# Mutating a nanobody against a PASTA domain-containing protein

The nanobody covers a patch of strands and loops on a PASTA domain-containing protein from Mycobacteriaceae, a surface that mixes nonpolar side chains with polar groups and exposed backbone. All structures and binding effects described here are computational predictions rather than measurements.

Target sequence: MKNRIAVGTIVFGASFALTAPPAMAAPPTWTMPDIRGMNLAAAEKAFTAATEGSGVKLTPVNLFGPGVVINLTNWTVCSQSPRAGGTIRAKSQPAVGVNRPNKC

Starting nanobody: EVQLVESGGGLVQAGGSLRLSCAASGSVSSIDISRWYRQAPGKQRELVASITSSGRTYYVDSVKGRFTISRDNAENTLYLQMNSLKPEDTAVYYCWDFYFGDGTGFYWGQGTQVTVSS

Structure prediction before any mutation:
């Protein structure tokens, strides 16, 4: 006579509550890694990992002139926003100030 | 949140001068670099001048010797002194600030029109 208990399992719905209902679902956030001093190519990989592939973009800014940052391996991260440990949200615009190696 | 507001644009005859201002409002933290850009009708926005927090400056060749970028940190205001203006300087001028420390790395101003008549 086990069938009666199977109906209690219909409380899959209990799992509704277990799935952390929307009332508790704040938008996802991530923590900004410490990428200062890194090669920009490595920094972008670290950033992508820290944001779990969410699609949030890291914008590099050339600190020395108008040059567009094209080859990521030619740049070093001098500054970052947010600071290491800072919060990143889906609508954040995180950025790094970059320069040639040894020029920060 | 920070807002950048440009002012000081207008109509001027060739050879004349204008001084552009860009005031930052709201919570301002640290700024690594400030820039002026311009966009002429039908053209892409281009860099004009930059100034770093340490005061180091950069100018594009077309404005060297005529334009001077400066910043008043106490007033959080960026300036562009434009002398010996030419019709080719006609554009919308935008200020741009990098690194406010709140998870948004840069801000654009709304633009101010500069028109230089020949």
């Amino acid at each position: 006579m086990k069938n009666r208990i199977a109906v209690g399992t219909i409380v899959f719905g209990a799992s509704f509550a277990l799935t952390a209902p929307p009332a508790m679902a704040a938008p996802p956030t991530w923590t900004m890694p410490d990428i200062r001093g890194m090669n920009l190519a490595a920094a972008e990989k670290a950033f992508t990992a820290a944001t779990e592939g969410s699609g949030v973009k890291l914008t590099p800014v050339n600190l020395f002139g108008p040059g567009v940052v094209i080859n990521l391996t030619n740049w070093t991260v001098c500054s970052q926003s947010p600071r290491a440990g800072g919060t990143i949200r889906a609508k954040s615009q995180p950025a790094v100030g970059v320069n040639r190696p040894n020029k920060c | 949140e920070v807002q950048l507001v440009e002012s000081g644009g207008g109509l001027v005859q060739a050879g004349g001068s204008l001084r552009l201002s860009c005031a930052a409002s709201g919570s301002v933290s640290s700024i690594d670099i400030s820039r002026w850009y311009r966009q002429a009708p039908g053209k892409q926005r281009e860099l004009v001048a930059s100034i770093t927090s340490s005061g180091r400056t950069y100018y594009v060749d077309s404005v060297k010797g005529r334009f001077t970028i400066s910043r008043d940190n106490a007033e959080n205001t960026l300036y562009l002194q434009m002398n010996s203006l030419k019709p080719e300087d006609t554009a919308v001028y935008y200020c741009w600030d990098f690194y406010f420390g709140d998870g948004t790395g840069f801000y654009w101003g709304q633009g101010t029109q500069v028109t230089v008549s020949s």

Numbering is sequential along each chain, without an antibody scheme. Initially, the nanobody's Trp96 and Phe98 lie against target Val61, with Phe98 also reaching target Leu63 and Ala95 through Gly97. Nanobody Leu47 and Tyr58 meet target Pro66. Each mutant is compared with the baseline, the best design so far, and all mutations are in the nanobody.

## 1. R35Q+R56N+G103N

Mutant R35Q+R56N+G103N has lower predicted affinity than the baseline. Originally, Arg35 in CDR1 hydrogen-bonds to the backbone of target Asn62 and Gly65, Arg56 in CDR2 grazes target Phe64, and Gly103 in CDR3 pairs its backbone with that of target Gln93. The mutant cannot be placed reliably, and the three effects are inseparable.

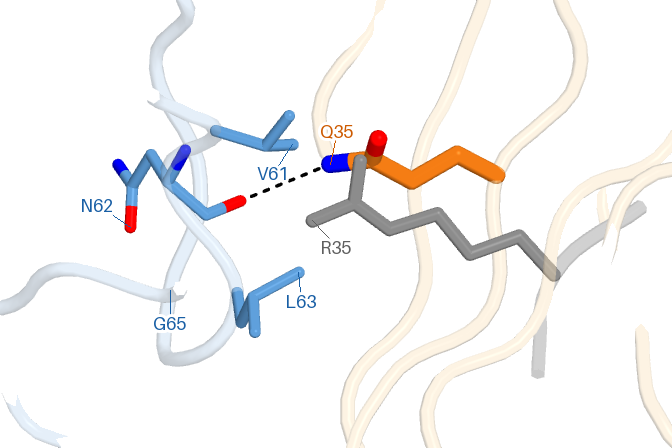
R35Q near target Asn62 and Gly65, with the old side chain gray, the new one orange and target residues blue. These views use one predicted model apiece and draw its polar contacts as dashes; only those that persist from model to model count as bonds in the text.

## 2. F106G

F106G is predicted to lower affinity. Phe106 in CDR3 rests against target Thr59, and glycine leaves the binding mode uncertain. Removing the ring probably costs nonpolar contact and loosens the loop.

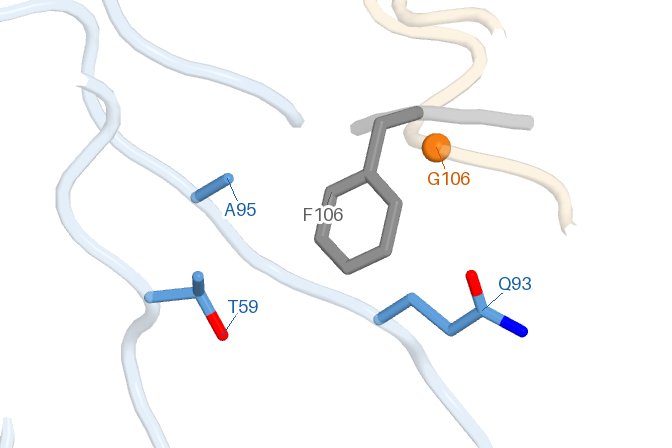
F106G near target Thr59, Gln93 and Ala95.

## 3. G105D

For G105D, the predicted outcome is a loss of affinity. Gly105 in CDR3 forms a backbone hydrogen bond with target Gln93, whereas the mutant has no dependable placement. A carboxylate may be costly to bury so close to the target.

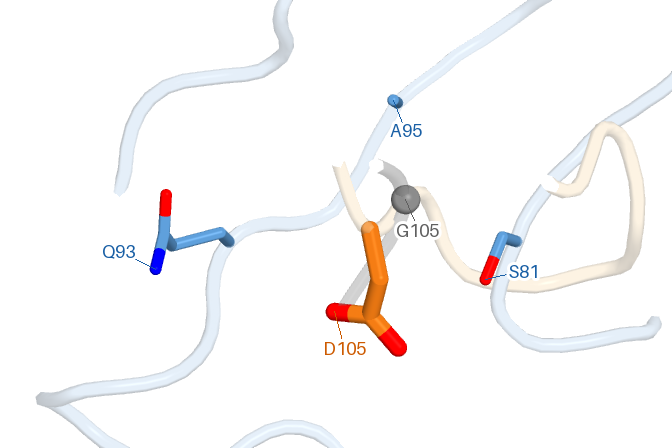
G105D overlaid on the earlier pose, near target Ser81, Gln93 and Ala95.

## 4. S30K

S30K makes no appreciable difference to computed complex formation. Neither serine nor lysine at this CDR1 position keeps steady contact with the target, so the new charge presumably stays in solvent.

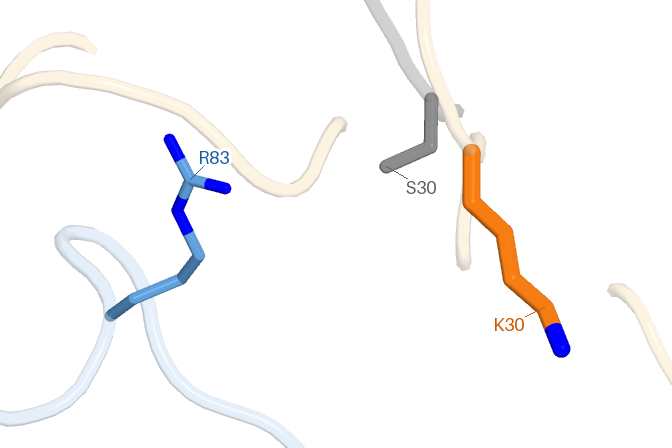
S30K shown with target Arg83.

## 5. Y99I

Mutant Y99I is similar to the baseline in predicted affinity. Either residue at this CDR3 position only brushes target Ser81, suggesting that the ring adds little. Neighboring Phe98 loses contact with target Val61 at no evident cost. The starting design remains the baseline.

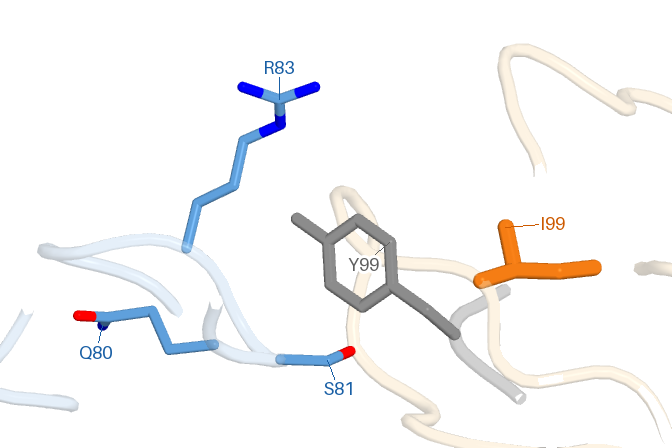
Y99I near target Gln80, Ser81 and Arg83.

## 6. R56M+Y58P+W96F

R56M+Y58P+W96F lowers modelled affinity. In the baseline, Arg56 skims target Phe64, Tyr58 in CDR2 lies on target Pro66, and Trp96 in CDR3 covers target Val61. The mutant has no trustworthy pose. Reduced aromatic surface or a backbone distorted by proline could each be responsible.

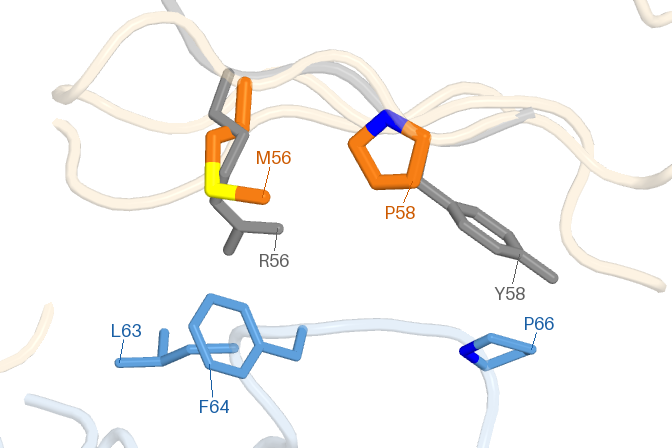
Y58P and R56M overlaid on the earlier pose, near target Leu63, Phe64 and Pro66.

## 7. F100H

For F100H, the prediction is a gain of affinity. Phe100 in CDR3 has no steady target contact, but histidine settles against target Ser79. Its smaller, polar ring plausibly suits a hydroxyl-bearing surface. The loop's contacts also shift: Gly103 and Gly105 give up their backbone bonds to target Gln93. This mutant becomes the baseline.

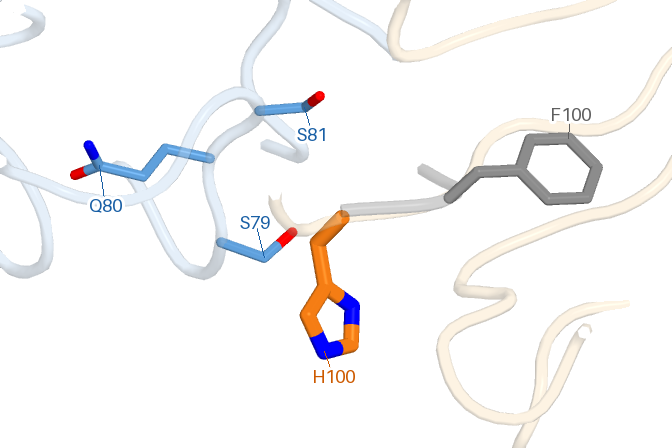
F100H near target Ser79, Gln80 and Ser81, with the old binder overlaid on the new pose.

## 8. D32F

The computed consequence of D32F is a loss in complex formation. Asp32 in CDR1 hydrogen-bonds to target Ser79. Phenylalanine cannot replace that bond and may be too bulky here, although the mutant's pose is too uncertain to tell.

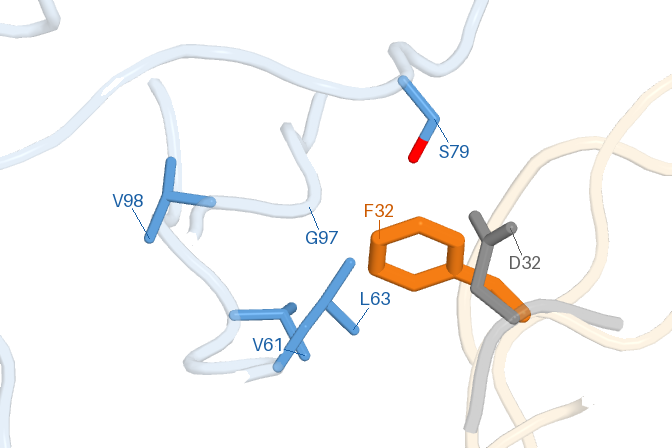
D32F overlaid on the earlier pose, near target Val61, Leu63 and Ser79.

## 9. S30L+G101R+G105D

Mutant S30L+G101R+G105D has far lower predicted affinity. In the baseline, Ser30 grazes target Arg83, the backbone of Gly101 in CDR3 bonds to target Gln80, Ser81 and Arg83, and that of Gly105 bonds to target Ser81. No credible pose emerges for the mutant. Two new charged side chains may crowd this close approach.

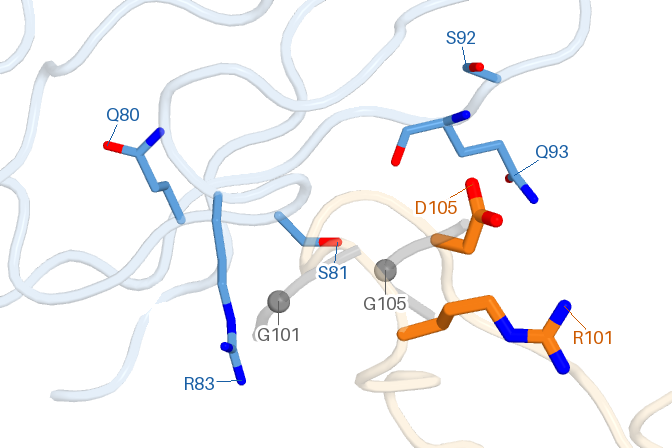
G105D and G101R overlaid on the earlier pose, near target Gln80, Ser81, Arg83 and Gln93.

## 10. D32S

D32S is expected to lower affinity. Aspartate's hydrogen bond to target Ser79 gives way to glancing contacts with that residue and target Leu63. Serine seems too short either to keep the bond or to compensate by packing.

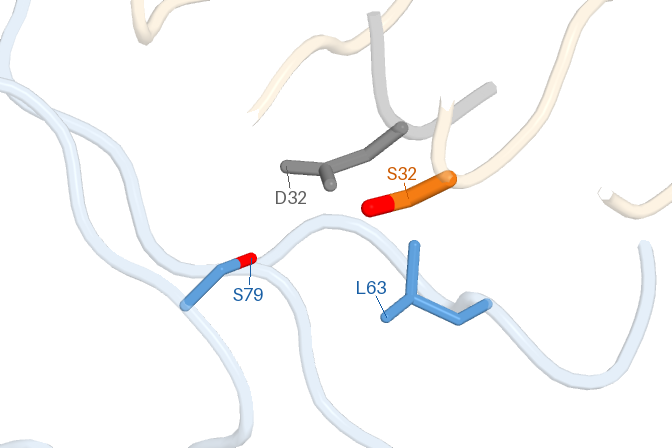
D32S near target Leu63 and Ser79.

## 11. D102P

The predicted result of D102P is a loss of affinity. Asp102 in CDR3 lightly touches target Ser81 and Arg83, while proline makes no lasting contact. Losing a negative charge near the arginine, or constraining the loop at this point, may explain the decline.

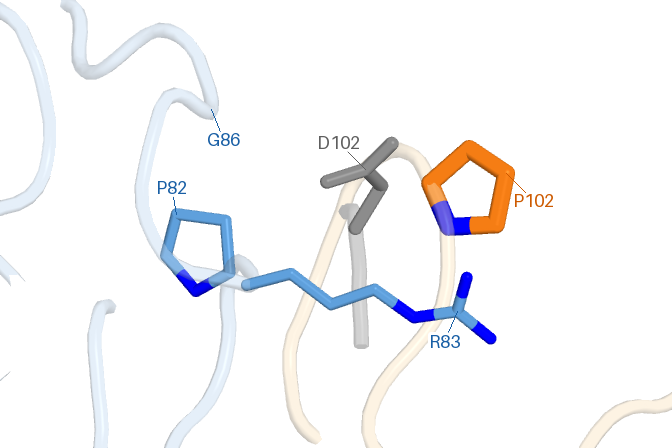
D102P near target Pro82, Arg83 and Gly86.

## 12. G105D

On the F100H baseline, G105D brings a large loss in computed complex formation. Gly105 now bonds through its backbone to target Ser81, and aspartate again leaves the pose unresolved. This mutation alone could therefore account for the decline of mutant 9.

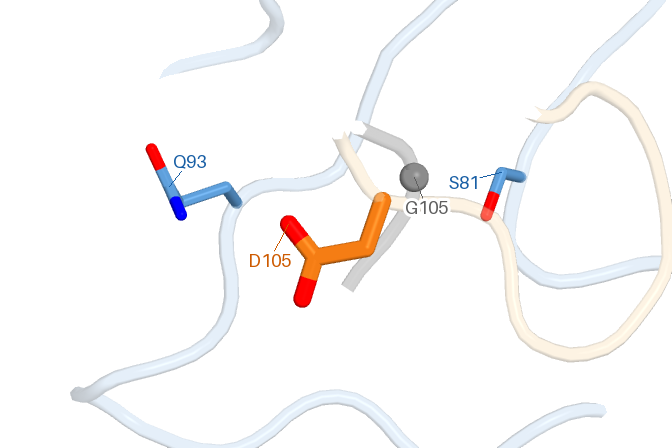
G105D overlaid on the earlier pose, near target Ser81 and Gln93.

## 13. G105H

Mutant G105H falls far below the baseline in predicted affinity. Replacing the same glycine, with its bond to target Ser81, again prevents reliable placement. Since histidine is largely neutral, the difficulty may extend beyond charge to polar or protruding side chains.

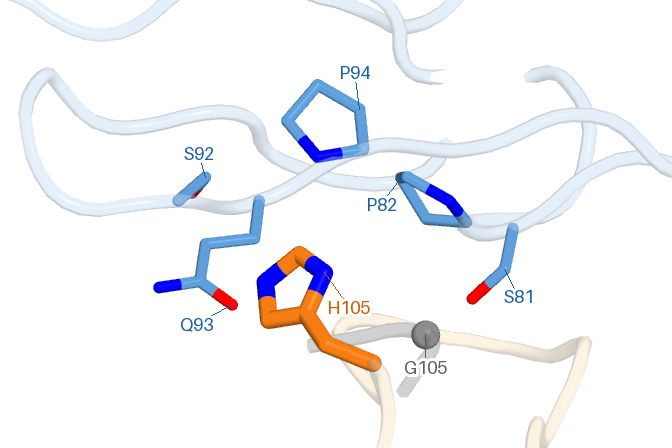
G105H near target Ser81, Ser92 and Gln93.

## 14. G105P

G105P is predicted to raise affinity greatly. Glycine's backbone bond to target Ser81 is replaced by proline packing against target Gln93 and Ala95, and neighboring Phe106 gains contact with target Val61. The compact, nonpolar ring probably fits where aspartate and histidine do not, and may stiffen CDR3 in a useful shape. The baseline is now F100H+G105P.

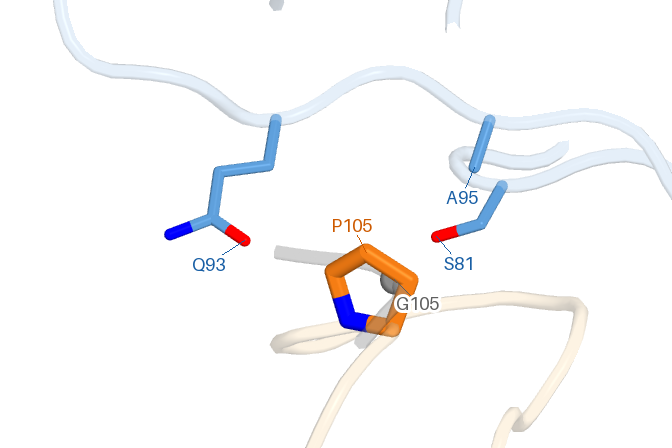
G105P near target Ser81, Gln93 and Ala95.

## 15. R56S+Y58H+Y99I

For R56S+Y58H+Y99I, the modelled outcome is a loss of affinity. In this baseline, Arg56 lies against target Phe64 and bonds to the backbone of target Leu63 and Phe64; serine keeps none of this. His58 still meets target Pro66, and Ile99, like tyrosine, brushes target Ser81. Losing the arginine is the likeliest cause, though it is not isolated.

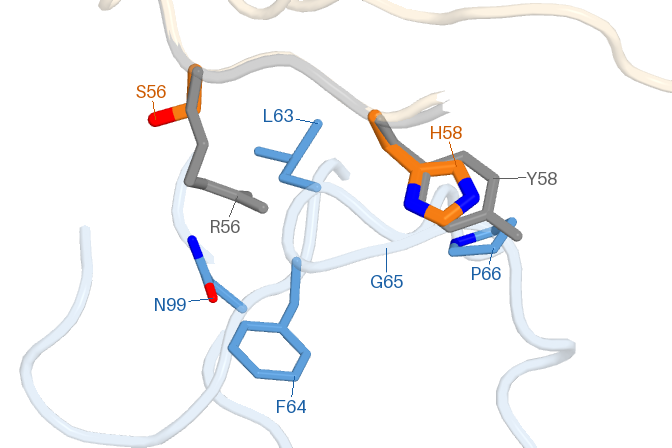
R56S and Y58H near target Leu63, Phe64 and Pro66.

## 16. D32T+G101N+F106Y

D32T+G101N+F106Y causes a large loss in predicted complex formation. Beforehand, Asp32 bonds to target Ser79, the Gly101 backbone bonds to target Gln80 and Ser81, and Phe106 nestles among target Thr59, Val61, Gln93 and Ala95. The mutant lacks a convincing pose. Tyrosine's hydroxyl may be unwelcome in that partly nonpolar site, but either other mutation could contribute.

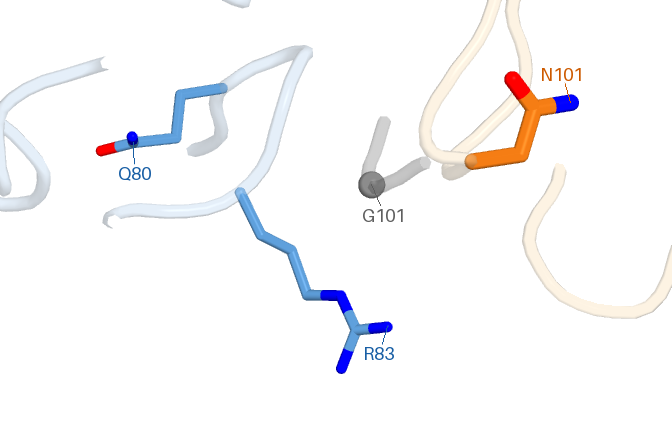
G101N overlaid on the earlier pose, near target Gln80 and Arg83.

## 17. R35G+F98W+P105R

Mutant R35G+F98W+P105R has much lower predicted affinity. It alters three engaged residues: Arg35 bonds to the backbone of target Asn62, Phe98 in CDR3 covers target Val61 and Ala95 through Gly97, and Pro105 meets target Gln93 and Ala95. With the new pose undetermined, a lost bond and crowding by larger side chains are both plausible causes.

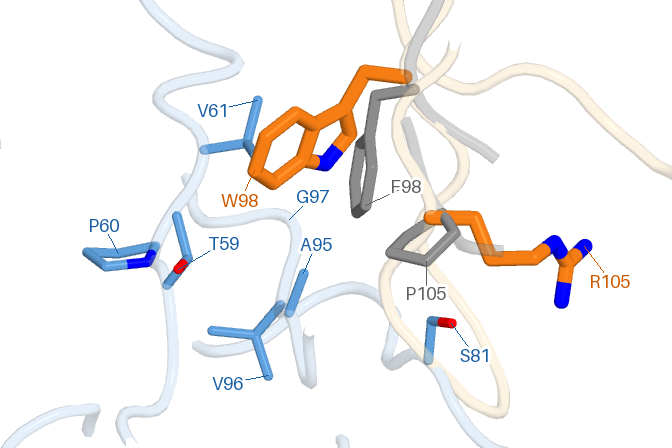
F98W and P105R overlaid on the earlier pose, near target Val61, Ala95, Val96 and Gly97.

## 18. D102E

D102E reduces modelled affinity. Asp102 now packs against target Arg83 and forms a salt bridge with it. Glutamate holds no steady contact, and Phe106 loses its packing on target Gln93. The extra methylene apparently misplaces the charge in this loop arrangement.

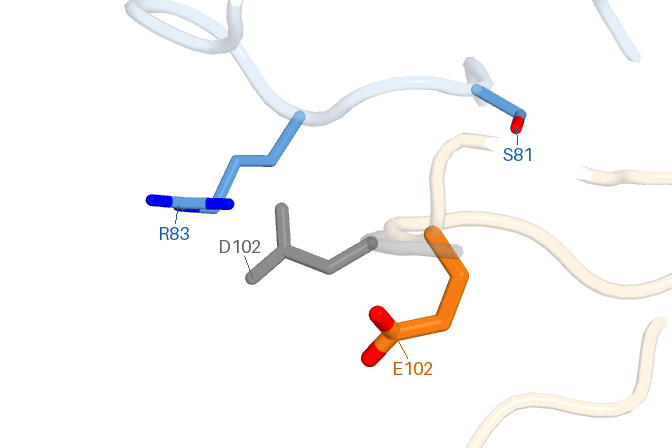
D102E near target Ser81 and Arg83.

## 19. D32I+G101S+D102E

For D32I+G101S+D102E, the predicted outcome is a gain of affinity. Ile32 packs against target Ser79 in place of aspartate's hydrogen bond. Ser101 keeps glycine's backbone bond to target Ser81 but not the one to target Gln80. Glu102 abandons the salt bridge to target Arg83, lies along target Gly86 and Thr87, and bonds to the Thr87 backbone, while its own backbone bonds to target Ser92.

Elsewhere, Ser30 gains a bond to target Arg83, framework Leu47 reaches target Gly65, and Arg56 trades a backbone partner, target Phe64, for target Lys103. Packing is lost between Phe98 and target Gly97, and between His100 and target Ser79. Because D102E alone is unfavorable, the accompanying mutations probably let the loop seat differently, but none can be credited individually. All three are retained.

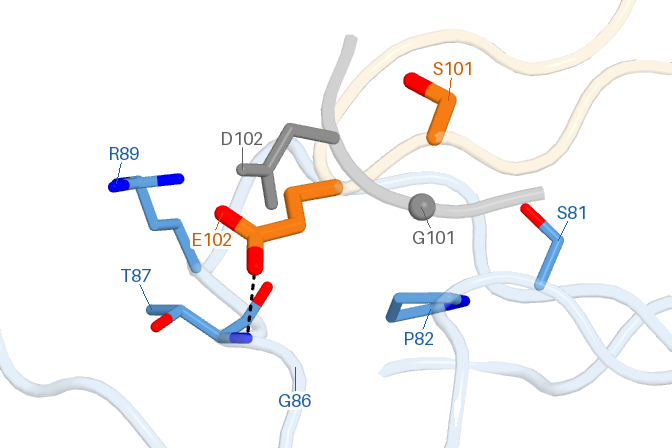
D102E and G101S near target Ser81, Gly86 and Thr87, with the old binder overlaid on the new pose.

## What this target wants from a binder

The best design carries D32I+F100H+G101S+D102E+G105P. Its interface is modelled with confidence, and its predicted affinity is far above that of the starting nanobody.

Final nanobody: EVQLVESGGGLVQAGGSLRLSCAASGSVSSIIISRWYRQAPGKQRELVASITSSGRTYYVDSVKGRFTISRDNAENTLYLQMNSLKPEDTAVYYCWDFYHSEGTPFYWGQGTQVTVSS

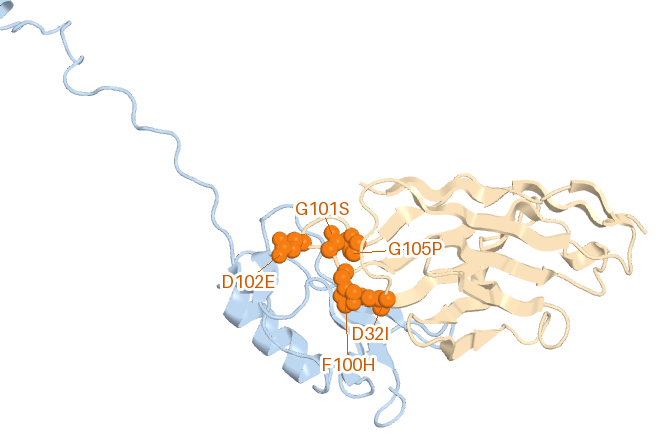
The final complex, with the target pale blue, the nanobody pale orange and side chains that differ from the start as orange spheres.

The predictions favor an aromatic core, with nanobody Trp96, Phe98 and Phe106 around target Val61, and a compact proline at 105 against target Gln93. Along the target loop from Leu63 to Pro66, they favor keeping the packing of nanobody Ile33, Leu47, Arg56 and Tyr58, with Arg35 and Arg56 donating hydrogen bonds to target backbone. Of these residues, only positions 105 and 106 are tested singly.

Near target Ser79 through Arg83, the models prefer histidine at nanobody position 100 and a small residue at 101. Position 102 suits an acid, and position 32 either a hydrogen-bonding aspartate or a packing isoleucine, with Ile32, Ser101 and Glu102 supported only as a set. Positions 30 and 99 each tolerate a substitution in the starting design.

The predictions argue against aspartate or histidine at 105, glycine at 106, phenylalanine or serine at 32, and proline at 102. They also caution that a mutation's effect can depend on its neighbors.